The target was a protein of the SRPBCC family. Its binding site was a largely hydrophobic surface, formed by a helical stretch and neighboring loops, with a few polar side chains among the nonpolar ones.

The target sequence: MTSQNPAAHPDVQFCLEGVGVAEPSWKTLIVTATADSPADPQDVWALWSDLGSWPSWSPLHEGAEWTGPPGFAAGATFDQTLRLGFPAGTTTDHVTVGIAESARRVSWSGDVNGVRSCHLWTFNARVGGGTRIGNTEVFDGTVIGLTKPMIAPRWRRQFQQAVDTLASRAAQARR

The starting design, a helical minibinder of 66 residues: SLFDFLVEPLMKLPESQIIALYRAMRQWADDRAGDDEDDLDDEQAAAREYMGHLIEALEEALRRLQ

Folding the sequences together gives this model.
């Protein structure tokens, strides 16, 4: 069976399934950003997987720390402190990792106050070398729909800043 | 209207979420009360305009719940 809809980014499709949404609606917010790095996926992963380093390249993060044994694996837990801005302000989010495939992808989901979310990071090897870094989050819920005109432009910029900085940092670490 | 479009889904939320969203919205507005409107880019201006409509819808939703 082939879809007649415009081609959707695979990372977006993954997270739409993660929030239980077949088609985006007025209450769905999709934030996705990509950047290319000359660093190989293992080099990008070495930087990304260092949870304590997240504030140095992610503008949304004030901090992140493991709440159990360190290391990205399914079921691993960490707290992240995020500068979300309106309407949530600064919050600490408790994360349980869903999928963790070293140097390929990591995902986690949430369901908080009627807002379901799916966050997916991907590290895809490029033909000819280097990595395409993906940072995708889908949110679904009435509060999201009501507030997204105010939050989406900022969150999209911050997601893009994060992948751009990570891509650059990974390249510098291997030169 | 944007107001009518906003009130209907608000009335479907639990009251505690409507109150929490209203409080957050008032804080967002208060934080920006001193901002010079001439300094806002188009995106910021659109967000501020939308804010006004959402605050009015939240006030109406809260009134209907009382």
């Amino acid at each position: 069976m082939t879809s007649q809809n415009p081609a959707a980014h695979p990372d977006v499709q993954f997270c739409l399934e993660g929030v239980g949404v077949a088609e985006p609606s007025w209450k769905t917010l999709i934030v996705t950003a990509t950047a290319d790095s000359p660093a190989d996926p293992q080099d990008v992963w070495a930087l990304w997987s260092d949870l304590g380093s997240w504030p140095s390249w992610s503008p949304l993060h004030e901090g992140a720390e493991w709440t159990g044994p360190p290391g990205f694996a399914a079921g691993a837990t960490f707290d992240q402190t995020l500068r979300l801005g309106f309407p949530a302000g600064t919050t600490t989010d408790h994360v349980t990792v869903g999928i963790a495939e070293s140097a390929r992808r990591v995902s986690w989901s949430g369901d908080v106050n009627g807002v379901r979310s799916c966050h997916l990071w991907t590290f895809n090897a490029r033909v000819g070398g280097g990595t395409r870094i993906g940072n995708t989050e889908v949110f679904d819920g009435t509060v999201i729909g009501l507030t997204k005109p105010m939050i989406a432009p900022r969150w999209r910029r911050q997601f893009q800043q994060a992948v751009d900085t990570l891509a650059s940092r990974a390249a510098q670490a291997r030169r | 209207s944007l107001f009518d479009f906003l009130v209907e889904p608000l009335m479907k939320l639990p009251e505690s979420q409507i109150i929490a969203l209203y409080r957050a919205m008032r804080q967002w507005a208060d934080d920006r009360a001193g901002d010079d409107e001439d300094d806002l880019d188009d995106e910021q201006a659109a967000a501020r305009e939308y804010m006004g409509h959402l605050i009015e819808a939240l006030e109406e939703a809260l009134r209907r719940l009382q």

The helical part of the target's site included Thr142, Val143, Leu146, Pro149, Met150, Pro153 and Arg157, while its loops supplied Trp26, Phe86, Pro87 and Asn113. All structures and binding effects here were computed, not measured. Each candidate made a single replacement in the parent sequence, meaning the best design up to that point.

With glutamine in place of Ala47, in the binder's third helix, predicted affinity rose sharply. Alanine had simply rested against the target's Met150. Glutamine kept that contact and also hydrogen-bonded to the backbone of the target's Pro149 and Met150. Its amide probably explained the gain, since even a hydrophobic surface can expose backbone atoms to a polar partner. This candidate became the parent sequence.

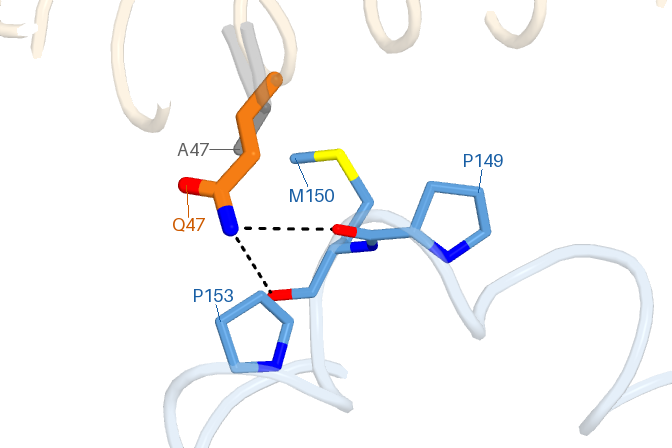
Glutamine (orange) in place of Ala47 (gray), with the target's Pro149, Met150 and Pro153 in blue. The close-ups each come from a single predicted structure, whose polar contacts are dashed; the text goes by what most predictions agree on, which may be fewer bonds.

As for isoleucine in place of Leu21, in the second helix, modelled binding suffered badly. Leucine had lain against the target's Pro87, but the variant could not be placed on the target with confidence, so no contacts were available to explain the loss. Leu21 stayed.

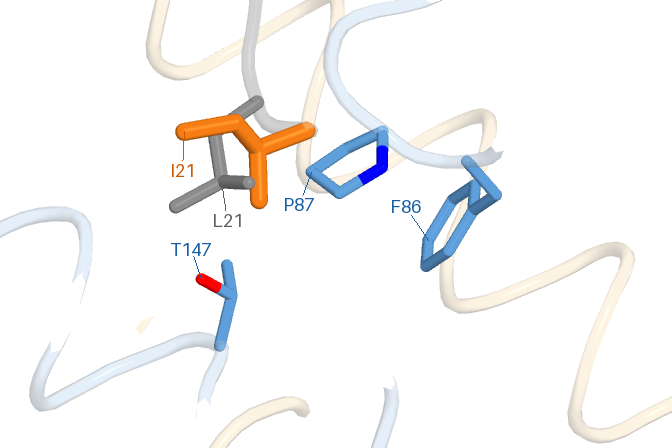
Isoleucine in place of Leu21, near the target's Phe86, Pro87 and Thr147.

The predicted effect of leucine in place of Gln47 was much weaker binding. Leucine touched the target's Pro149 and Met150, but its side chain could not hydrogen-bond to their backbone. Contacts shifted along the binder's second helix, and its Glu43 lost hold of the target's Pro153 and Arg157. Hydrophobic bulk seemed a poor substitute for the amide, and glutamine was kept.

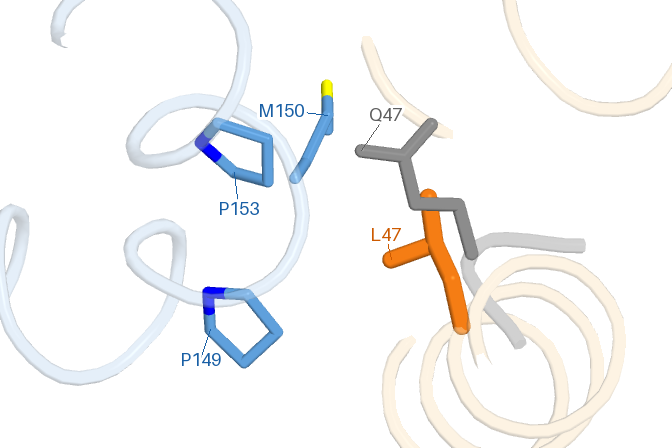
Leucine in place of Gln47, beside the target's Pro149, Met150 and Pro153.

For valine in place of Gln47, the computed verdict was binding far below that of the parent sequence. Valine still met the target's Met150, but the backbone hydrogen bonds were gone. The binder also lost the salt bridge from Glu43 to target Arg157 and the contact from Tyr50 to target Met150. The disturbance appeared to spread a helical turn in each direction, and valine was dropped.

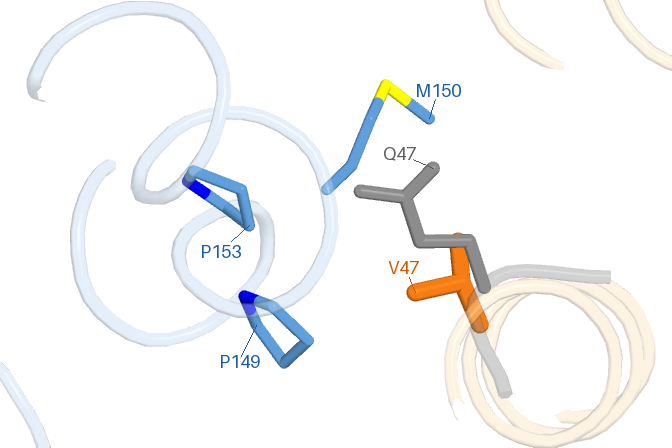
Valine in place of Gln47, with the target's Pro149, Met150 and Pro153.

With tyrosine in place of Leu21, the binder was expected to hold the target far more loosely than the parent sequence did. A large ring may have been hard to fit where leucine had met the target's Pro87, though without a reliable model of the complex this remained a guess. The replacement was discarded.

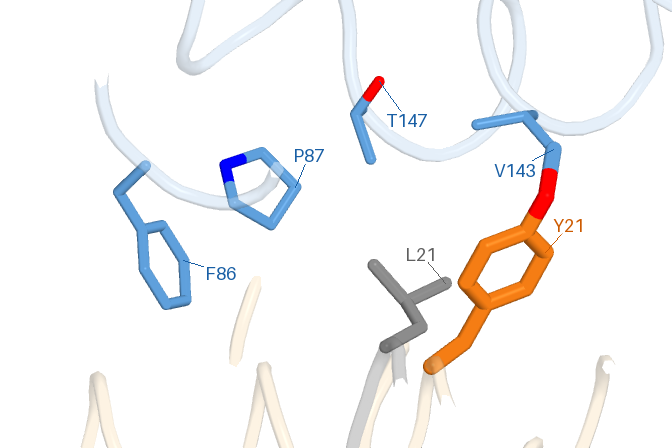
Tyrosine in place of Leu21, near the target's Phe86, Pro87, Val143 and Thr147.

Predicted affinity went down with aspartate in place of Glu43, in the third helix. Glutamate had leaned on the target's Pro153 and formed a salt bridge with its Arg157, whereas aspartate made no lasting contact. Both are negatively charged, but aspartate is one methylene group shorter, so the likely problem was reach. Glu43 remained.

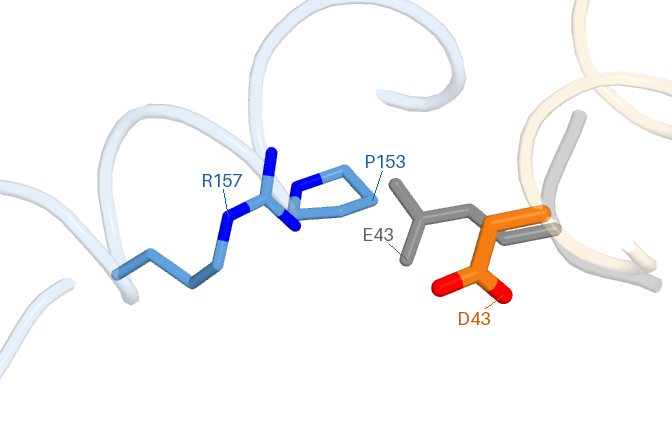
Aspartate in place of Glu43, with the target's Pro153 and Arg157.

When it came to isoleucine in place of Leu10, in the first helix, modelled binding improved. Both side chains sat against the target's Leu146, so the contacts did not explain the difference. Isoleucine branches closer to the backbone and may have fitted the space more neatly. It joined Gln47 in the parent sequence.

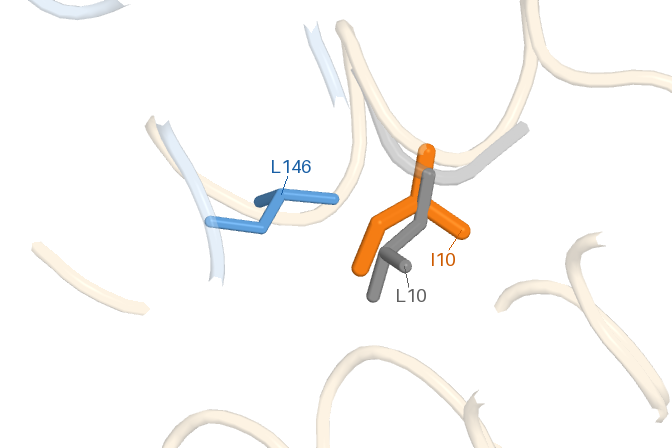
Isoleucine in place of Leu10, beside the target's Leu146.

The expected result of aspartate in place of Glu56, in the third helix, was binding of about the same strength. Neither residue had a steady contact with the target, which was probably why shortening the acid mattered so little here compared with position 43. The parent sequence kept Glu56.

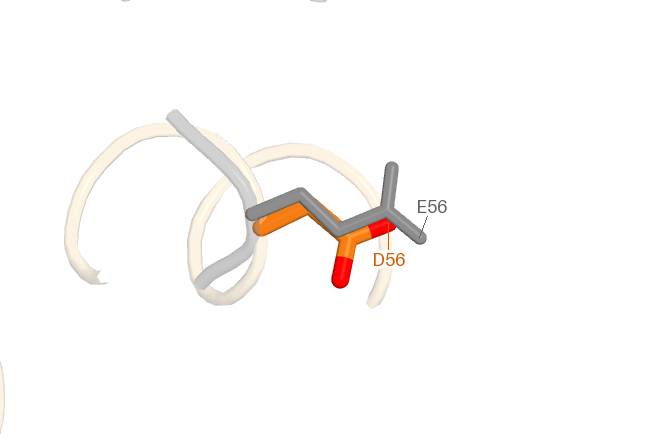
Aspartate in place of Glu56, with no target residue close enough to be drawn.

For methionine in place of Tyr50, also in the third helix, the prediction was greatly weakened binding. Tyrosine had covered the target's Leu146, Pro149 and Met150 and hydrogen-bonded to the backbone of that leucine. Methionine has neither the ring nor the hydroxyl, a plausible cause, although this candidate's position on the target was too uncertain to check. It was set aside.

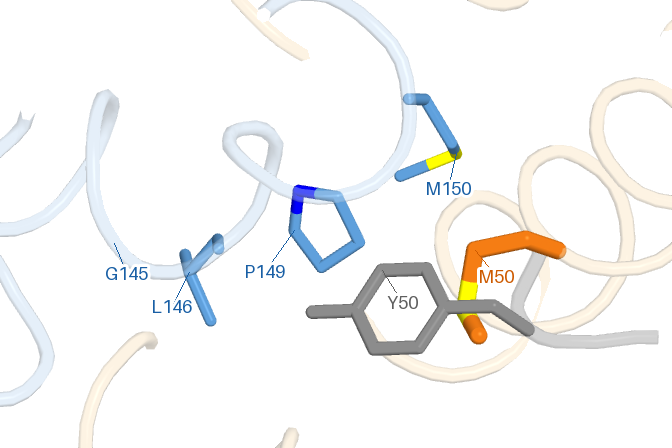
Methionine in place of Tyr50, near the target's Gly145, Leu146, Pro149 and Met150.

With tyrosine in place of Trp28, in the second helix, the binder was predicted to hold on about as tightly as before. Like tryptophan, tyrosine lay against the target's Phe86 and Met150, suggesting that a smaller aromatic side chain could cover this patch adequately. With no clear gain, Trp28 stayed.

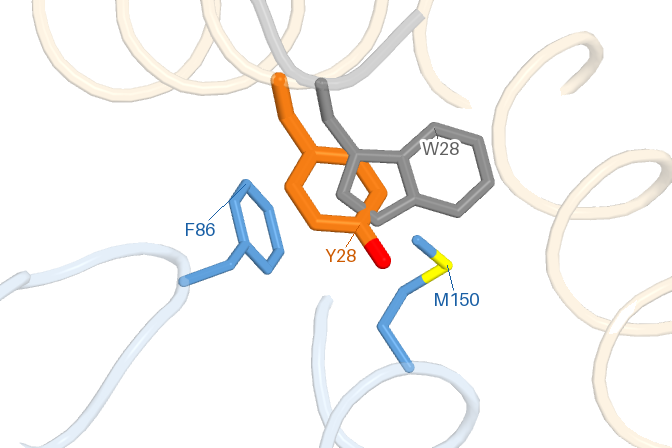
Tyrosine in place of Trp28, beside the target's Phe86 and Met150.

Computed affinity fell steeply with phenylalanine in place of Tyr50. The ring still touched the target's Leu146, Pro149 and Met150, but without the hydroxyl there was no hydrogen bond to the Leu146 backbone. Because the hydroxyl is the only difference between these residues, the result pointed to that bond as a major part of tyrosine's value, consistent with the methionine candidate. Tyr50 was retained.

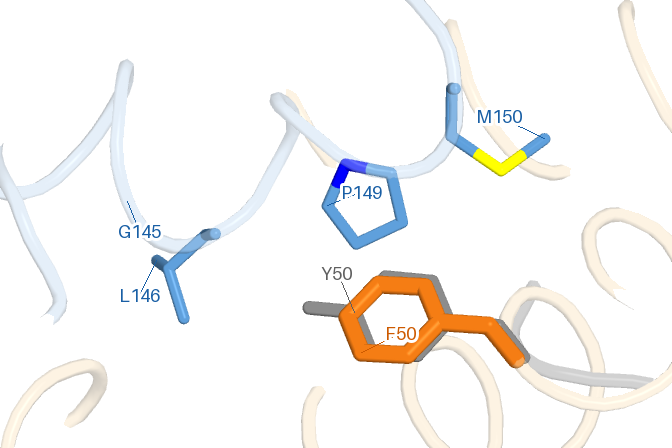
Phenylalanine in place of Tyr50, with the target's Gly145, Leu146, Pro149 and Met150.

As for tyrosine in place of Leu21, now in the parent sequence carrying Ile10, predicted binding suffered. Here leucine only grazed the target's Pro87, Leu146 and Thr147, while tyrosine settled against its Val143. The binder's Leu13 lost contact with that valine, its Gln17 lost a hydrogen bond to the backbone of target Asn113, and its Ala24 left target Phe86. Although the binder's Met25 picked up target Pro87, the ring seemed to displace more than it added, and leucine stayed again.

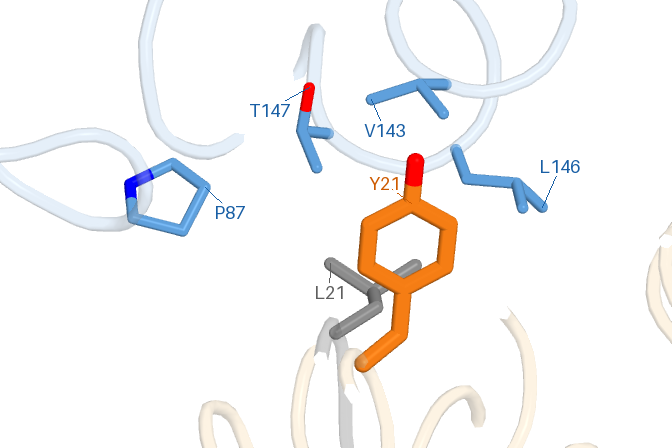
Tyrosine in place of Leu21, near the target's Pro87, Val143, Leu146 and Thr147.

The modelled effect of tryptophan in place of Leu13, in the loop after the first helix, was far weaker binding. Tryptophan kept leucine's contacts with the target's Thr142 and Val143 and reached its Leu146 too. However, the binder's Gln17 lost its hydrogen bond to target Asn113, and its Ala24 parted from target Pro87. The bulky ring may have nudged the second helix out of position, and it was not carried forward.

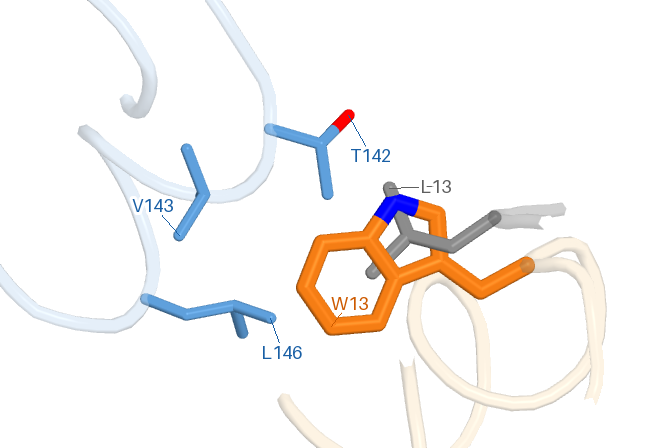
Tryptophan in place of Leu13, with the target's Thr142, Val143 and Leu146.

For alanine in place of Gln47, a return to the starting residue, the computed verdict was weaker binding than the parent sequence. Alanine made no steady contact, giving up glutamine's packing and its hydrogen bonds to the backbone of the target's Pro149 and Met150. A new contact between the binder's Met25 and target Met150 apparently did not compensate, so Gln47 remained.

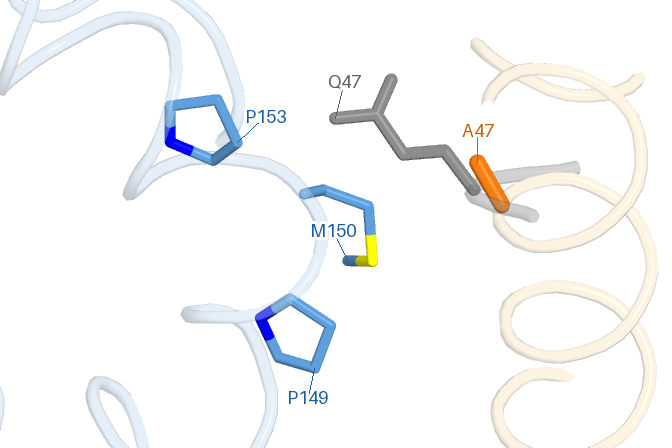
Alanine in place of Gln47, beside the target's Pro149, Met150 and Pro153.

With serine in place of Met25, in the second helix, the binder was expected to grip the target more tightly. Serine touched the target's Phe86, as methionine had, and the binder's Leu21 now rested against target Pro87. Meanwhile, the binder's Gln47 lost its hydrogen bond to target Pro149, and its Leu54 left target Leu146. A smaller side chain may have let the helix sit closer to the target's loop, but these mixed changes did not fully explain the gain. Ser25 entered the parent sequence.

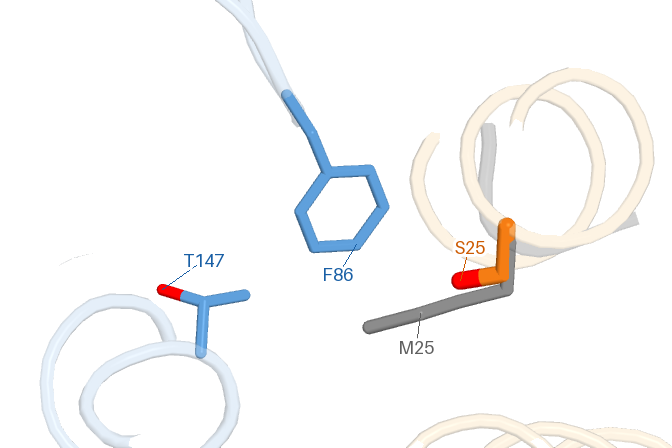
Serine in place of Met25, near the target's Phe86 and Thr147.

Predicted affinity stayed about the same with methionine in place of Gln17, in the second helix. In this parent sequence, glutamine only brushed the target's Asn113 and Val143. Methionine made firmer contact with that asparagine, but a nonpolar side chain probably had little to gain from a polar partner. Gln17 was kept.

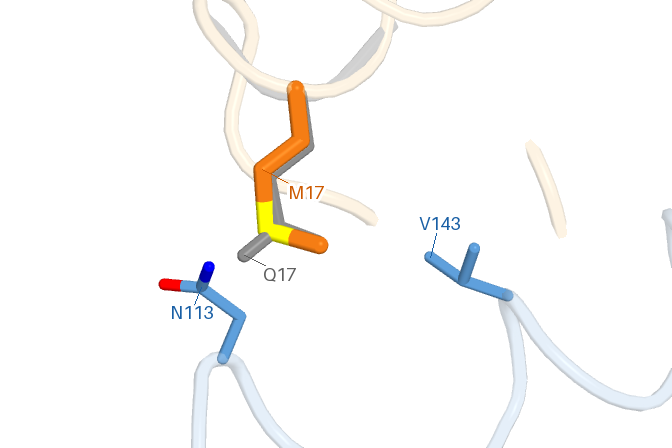
Methionine in place of Gln17, with the target's Asn113 and Val143.

The best design overall carried isoleucine in place of Leu10, serine in place of Met25 and glutamine in place of Ala47. It was predicted to bind far better than the starting design, and its interface was modelled with confidence.

Its sequence: SLFDFLVEPIMKLPESQIIALYRASRQWADDRAGDDEDDLDDEQAAQREYMGHLIEALEEALRRLQ

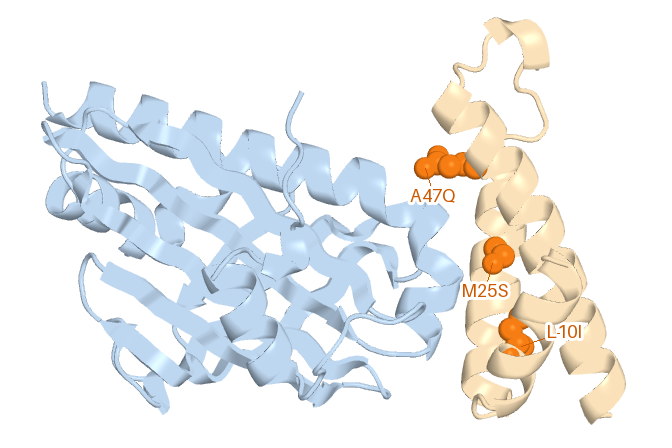
The whole final complex, with the target in pale blue, the binder in pale orange and the side chains that differ from the start as orange spheres.

Against this target, the predictions favored a binder that covered the hydrophobic surface while hydrogen-bonding to the backbone within it. The binder's third helix supplied those bonds, from the amide of Gln47 to target Met150 and from the hydroxyl of Tyr50 to target Leu146. Every nonpolar alternative tried at either position fared worse. Nearby, binder position 43 did better with glutamate, an acid long enough to reach target Arg157.

Elsewhere on the binder, the predictions favored side chains of the appropriate size and shape: isoleucine at 10 against target Leu146, leucine at 13 against target Thr142 and Val143, leucine at 21 against target Pro87 and Leu146, and a small serine at 25 beside target Phe86. Either tryptophan or tyrosine served at 28, and the replacements at 17 and 56 made little difference. The binder's Phe5, Pro9, Ala24 and Met51 also lined the interface but were never varied. The changes to avoid were bulky rings at 13 or 21, isoleucine at 21, a shorter acid at 43, and the loss of a hydrogen-bonding group at 47 or 50, even when the hydrophobic contacts survived.